# Tuning a nanobody against a putative snRNP Sm-like protein

The starting design is a nanobody that lays its CDR3 loop along a strand of its target, a putative snRNP Sm-like protein.

Target sequence: MEETLRPLDVLNSAKGTRVMVDLKNGKQLVGTLLAFDIHINIVLDDAEEIIENETKRKLGKIFVRGDTIISIAVK

Starting nanobody: EVQLVESGGGLVQPGGSLRLSCTASGMLSNILLMGWYRQAPGNQRELAATILFDGEIAYADSVKGRFTISRDKNTVYLQMNSLKPEDTAVYYCHLFKFVGGYKFRFYWGQGTQVTVSS

Every structure and outcome here is computed, and none has been confirmed by experiment. Numbering runs sequentially along each chain, without an antibody scheme.

Binder Tyr102, Phe104 and Phe106 form backbone hydrogen bonds with target Val74, Ile72 and Ile70, respectively. CDR1 and CDR2 cover target Pro7, Leu8, Ile38 and Ile40, while the framework meets target Lys24, His39, Arg65 and Asp67.

Each step makes substitutions in the baseline, the best binder so far, and is compared with it.

## Step 1: p.Phe53Tyr

Problem: What does adding a hydroxyl to this CDR2 ring do?

Solution: The ranking is about the same, so the baseline stays. Phe53 only grazes target Pro7, whereas tyrosine rests against target Leu8. The new contact brings no clear computed benefit.

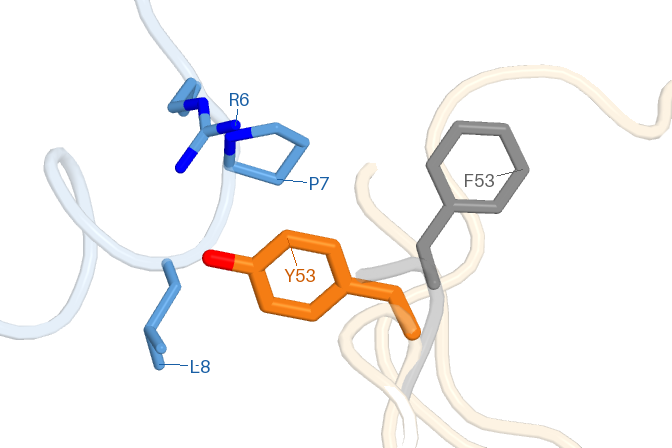
The p.Phe53Tyr site, with the old side chain in gray, the new one in orange and target Arg6, Pro7 and Leu8 in blue. Only one of the repeated predictions is pictured each time, with dashes for its possible hydrogen bonds; the text counts only contacts that most of the models share.

## Step 2: p.Tyr102Gly

Problem: What happens when this CDR3 position has no side chain?

Solution: Computed binding goes up, and Gly102 joins the baseline. Tyrosine lies against target Val74 and Lys75; glycine gives up that packing but keeps the backbone hydrogen bond to Val74. A smaller, more flexible residue may let the backbones pair more comfortably.

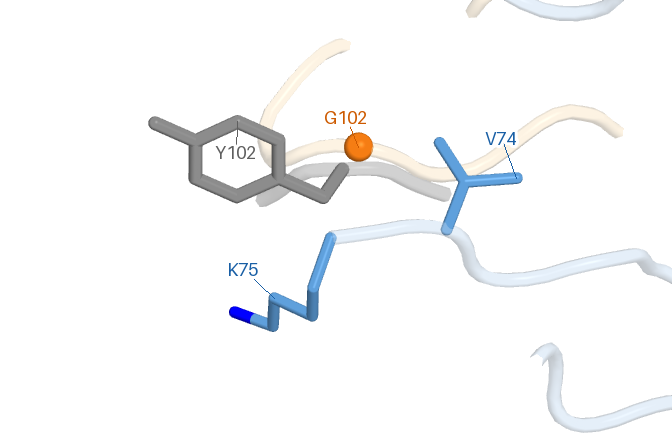
The p.Tyr102Gly site beside target Val74 and Lys75.

## Step 3: p.Leu32Trp

Problem: How does a large aromatic side chain fare in CDR1?

Solution: It ranks far lower and is dropped. Leu32 nestles against target Pro7 and Leu8, but with tryptophan the binder cannot be placed reliably. The double ring is plausibly too bulky beside this helix.

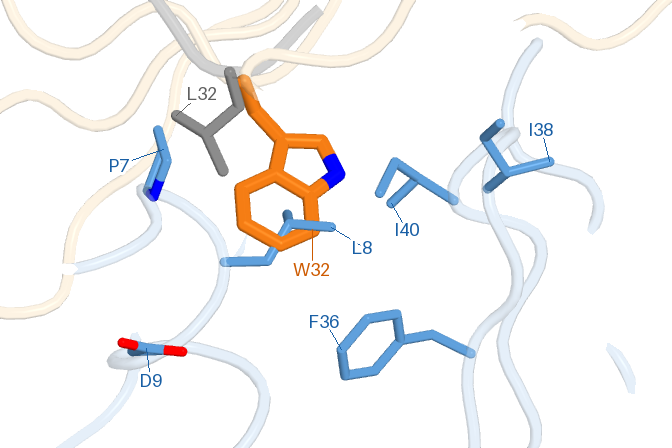
The p.Leu32Trp variant laid onto the earlier pose, near target Pro7, Leu8, Ile38 and Ile40.

## Step 4: p.Asp54Asn + p.Lys103Val

Problem: What follows from removing one charge in CDR2 and another in CDR3?

Solution: The calculation favors the pair, and both carry forward. Position 54 has no consistent target contact in either the baseline or the variant. At 103, lysine's contact with target Ser71 gives way to valine's with Ala73.

Elsewhere, binder Asn30 and Phe104 gain contact with target Pro7, and binder Thr50 with target Ile38, while binder Leu52 leaves target Leu8. Valine's preference for strands may help, but neither substitution can be credited alone.

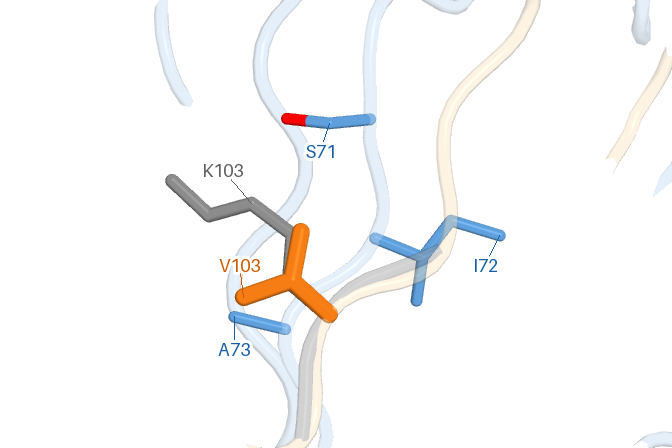
The p.Lys103Val site with target Ser71, Ile72 and Ala73.

## Step 5: p.Gly102Pro

Problem: What if rigid proline replaces flexible glycine in CDR3?

Solution: The design ranks lower, so Gly102 stays. Proline keeps the backbone hydrogen bond with target Val74 and adds packing there, while binder Thr50 loses its packing against target Ile38. The ring may restrict the loop's shape.

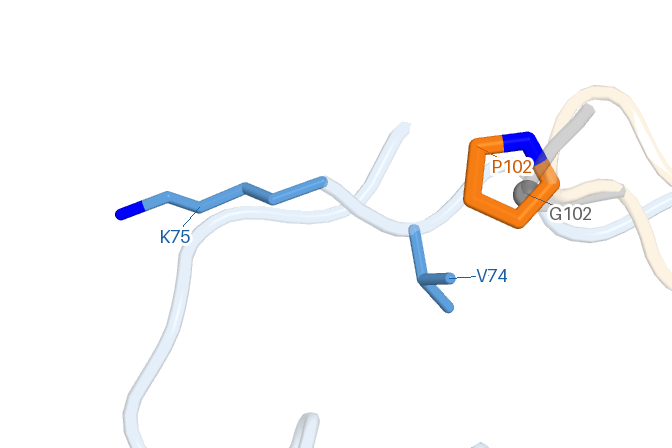
The p.Gly102Pro site next to target Val74 and Lys75.

## Step 6: p.Leu32Asn + p.Phe53Leu

Problem: How does a polar CDR1 residue combine with a smaller CDR2 residue?

Solution: Computed binding falls sharply, and neither is kept. In the baseline, Leu32 touches target Leu8 and Phe53 skims target Leu5; the variant has no dependable pose. Losing a hydrophobic partner for Leu8 is a possible cause, though the two effects cannot be separated.

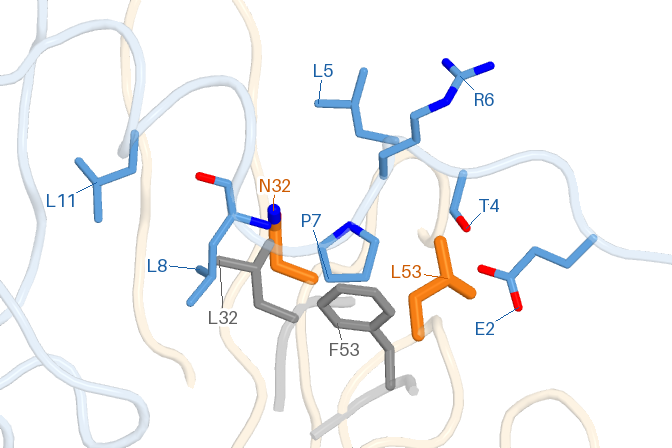
The p.Leu32Asn + p.Phe53Leu sites with target residues including Leu5, Pro7 and Leu8.

## Step 7: p.Phe98Leu

Problem: What comes of trading this CDR3 ring for a branched chain?

Solution: The variant ranks higher and becomes the baseline. Phenylalanine brushes target Pro7, and leucine lightly touches both Pro7 and Val10. Binder Asn30 loosens against Pro7. Leucine may fit the helix surface better, although such faint contacts do not fully explain the gain.

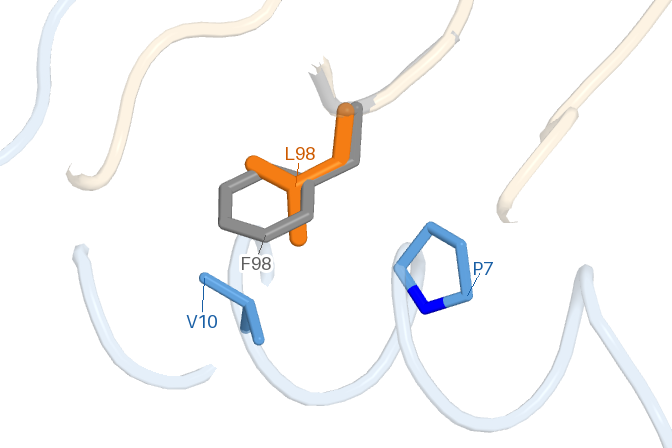
The p.Phe98Leu site facing target Pro7 and Val10.

## Step 8: p.Leu33Lys + p.Ala58Gly

Problem: What happens with a new charge in CDR1 and one methyl fewer in CDR2?

Solution: The calculation disfavors the pair, leaving the baseline unchanged. Leu33 contacts target Ile40, while lysine stretches across Ile38, His39 and Ile40. Gly58 retains little of alanine's packing against target Ile38. The cost could come from placing a charge on a largely hydrophobic patch, from losing the methyl, or both.

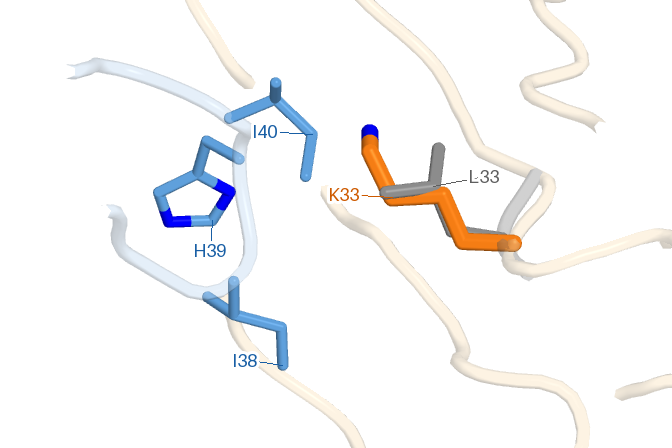
The p.Leu33Lys site with target Ile38, His39 and Ile40.

## Step 9: p.Phe104Tyr

Problem: How does this CDR3 ring respond to an added hydroxyl?

Solution: Predicted binding drops steeply, and Phe104 stays. Phenylalanine sits among target Pro7, Val10, Leu11 and Val74. Tyrosine keeps the backbone pairing with target Ile72 and adds hydrogen bonds to the backbone of Pro7 and Leu11, but loses Val74. Those bonds probably fail to repay the cost of moving a hydroxyl from water into a hydrophobic pocket.

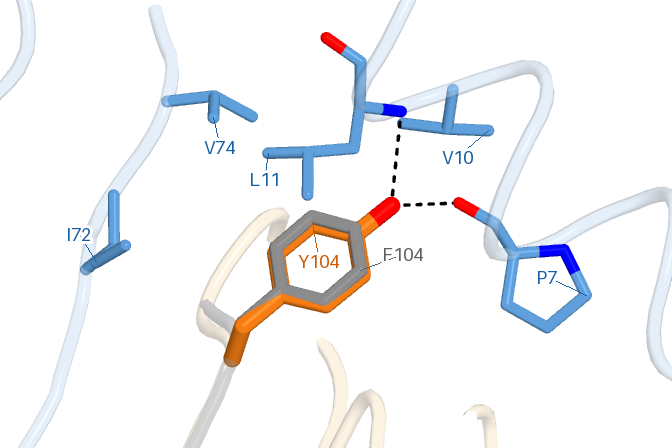
The p.Phe104Tyr site among target Pro7, Val10, Leu11, Ile72 and Val74.

## Step 10: p.Glu56Ile

Problem: What if this acidic CDR2 residue becomes hydrophobic?

Solution: It ranks lower and is set aside. Both side chains lean on target Ile38, but binder Thr50 loses its packing there. Isoleucine branches close to the backbone and may disturb how its neighbors fit.

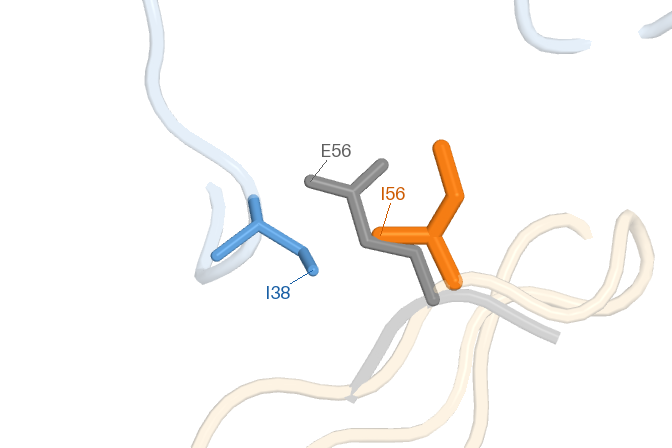
The p.Glu56Ile site beside target Ile38.

## Step 11: p.Leu52Phe + p.Phe104Tyr

Problem: How does Tyr104 behave alongside a larger CDR2 residue?

Solution: The pair is strongly disfavored by the calculation and is not kept. In the baseline, Leu52 meets target Ile38 and Phe104 fills its pocket; the variant yields no trustworthy placement. Tyr104 already causes a large drop alone, so all we learn about Phe52 is that it provides no rescue.

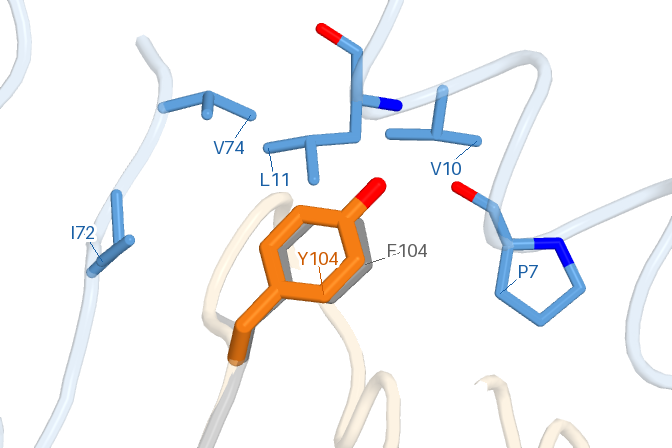
The p.Phe104Tyr site, with the variant laid onto the earlier pose, near target Pro7, Val10, Leu11 and Val74.

## Step 12: p.Asn30Lys

Problem: What does a longer, positively charged side chain do here in CDR1?

Solution: Computed binding hardly moves, and Asn30 remains. Lysine makes fuller contact with target Pro7, which asparagine only just reaches. This position seems peripheral enough to tolerate either.

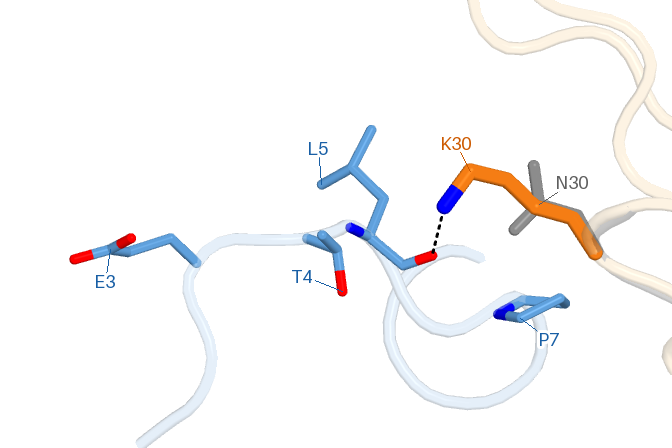
The p.Asn30Lys site with target Glu3, Thr4, Leu5 and Pro7.

## Step 13: p.Phe106Lys

Problem: What happens when lysine replaces this CDR3 aromatic?

Solution: The design ranks far below the baseline and is discarded. Phe106 presses against target Ile40 and Ile69 and pairs with the backbone of Ile70; lysine holds no stable contact. Binder Arg105 and Trp108 also lose target Ser71 and Lys24, respectively, suggesting that the ring anchors this whole stretch.

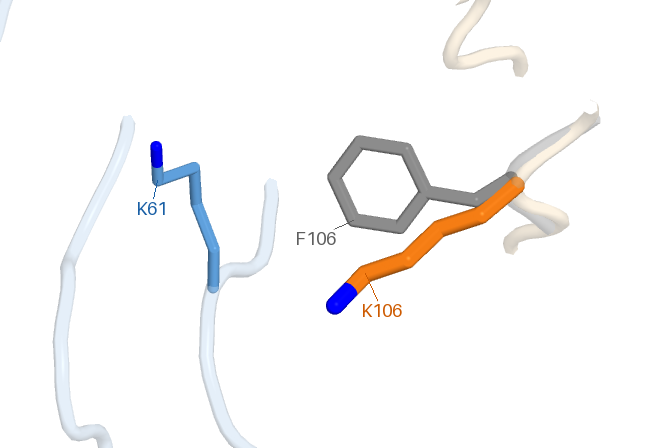
The p.Phe106Lys site, with the old binder laid onto the new pose and target Lys61 drawn.

## Step 14: p.Leu98Val

Problem: How does shortening this CDR3 side chain by one carbon play out?

Solution: Computed binding goes down sharply, so Leu98 stays. Of leucine's light contacts with target Pro7 and Val10, valine keeps only Val10. Binder Phe104 loses target Pro7 and binder Thr50 loses target Ile38, while binder Leu52 and Asn54 pick up target Leu8 and Pro7, respectively.

The interface appears to shift. With both phenylalanine and valine ranking below leucine, this position probably needs a particular length and shape.

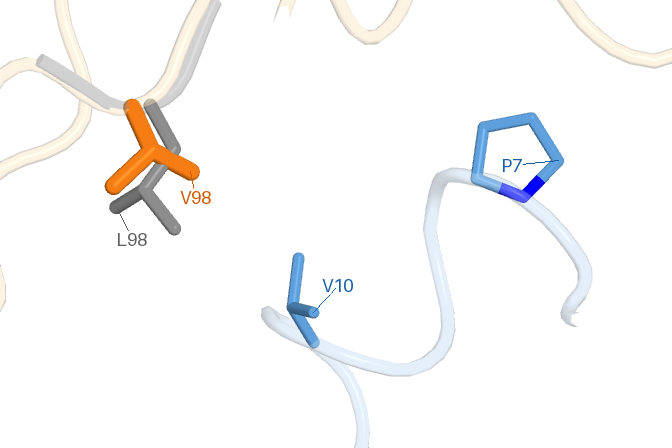
The p.Leu98Val site near target Pro7 and Val10.

## Step 15: p.Glu56Asp

Problem: What if this CDR2 residue keeps its charge but gets shorter?

Solution: The two rank about level, and Glu56 is retained. Aspartate keeps only a trace of glutamate's contact with target Ile38, while binder Gln44 gains a hydrogen bond to target Arg65. Taken with the isoleucine result, this suggests that polarity or charge matters more here than packing.

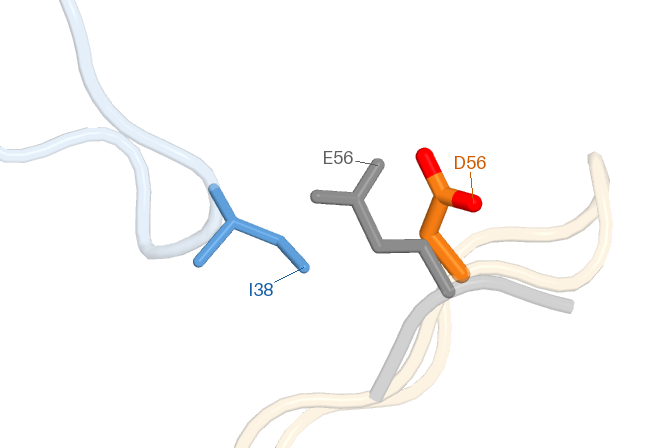
The p.Glu56Asp site alongside target Ile38.

## Step 16: p.Phe104Leu + p.Phe106Tyr

Problem: What results from changing these two CDR3 rings together?

Solution: The calculation heavily disfavors the pair, and both phenylalanines stay. The backbone pairing survives, but Leu104 loses target Pro7 and Leu11 while keeping Val10 and Val74. Tyr106 retains target Ile40 and Ile69, adds Gly66 and hydrogen-bonds to the backbone of His39.

Binder Thr50 loses both target Ile38 and its hydrogen bond to His39, while binder Leu52 regains target Leu8. An underfilled pocket, an intruding hydroxyl or both could be responsible.

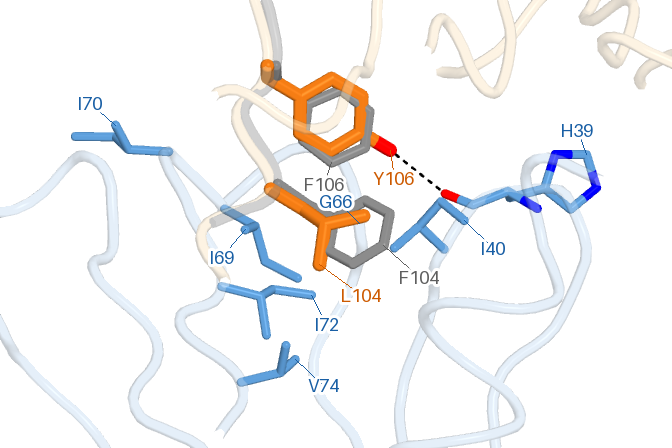
The p.Phe104Leu + p.Phe106Tyr sites with target residues including His39, Ile40, Ile69 and Val74.

## Step 17: p.Gly102Ala

Problem: What does a single methyl group do at this CDR3 position?

Solution: Predicted binding is essentially unchanged, so Gly102 remains. Both residues make just the backbone hydrogen bond with target Val74. Small size seems to be what counts, since the larger tyrosine and proline both rank below glycine.

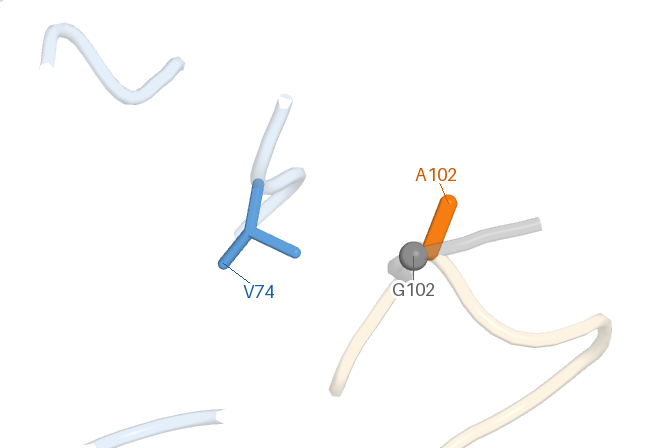
The p.Gly102Ala site beside target Val74.

## The final design: p.Asp54Asn + p.Phe98Leu + p.Tyr102Gly + p.Lys103Val

The best design is the baseline reached in step 7. It ranks far higher than the start, and its interface is predicted with confidence.

Final nanobody: EVQLVESGGGLVQPGGSLRLSCTASGMLSNILLMGWYRQAPGNQRELAATILFNGEIAYADSVKGRFTISRDKNTVYLQMNSLKPEDTAVYYCHLFKLVGGGVFRFYWGQGTQVTVSS

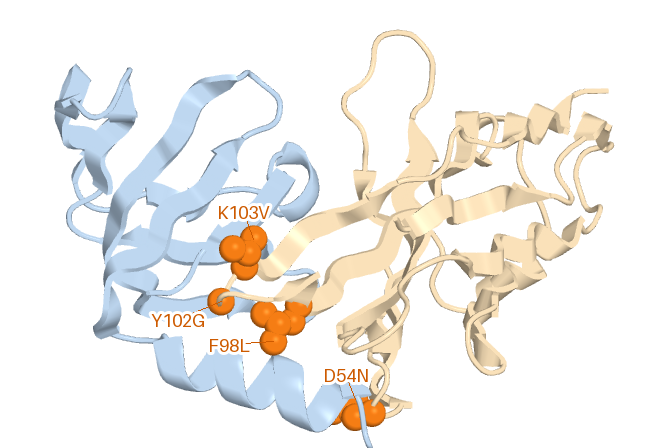
The whole final complex, with the target in pale blue, the binder in pale orange and side chains that differ from the start as orange spheres.

## What this target wants from a binder

The predictions favor a CDR3 that pairs with the backbone of target Ile70, Ile72 and Val74 and presents two phenylalanines. Binder Phe104 sits between the target's first helix and Val74, and binder Phe106 covers target Ile40 and Ile69. Around them, the preferred binder residues are leucine at 98 and glycine or alanine at 102, with Val103 and Asn54 favored as a pair.

Outside CDR3, the higher-ranking designs keep binder Leu32 and Leu33 against target Pro7, Leu8 and Ile40. They surround target Ile38 with binder Thr50, Leu52, Ala58 and an acidic residue at 56. Binder positions 30 and 53 show some latitude.

The calculations argue against a hydroxyl at 104, lysine at 106, tryptophan at 32, valine at 98, isoleucine at 56 and bulky or rigid residues at 102. Extra hydrogen bonds or contacts are no guarantee of better predicted binding: this largely hydrophobic site appears to reward side chains that fit its shape.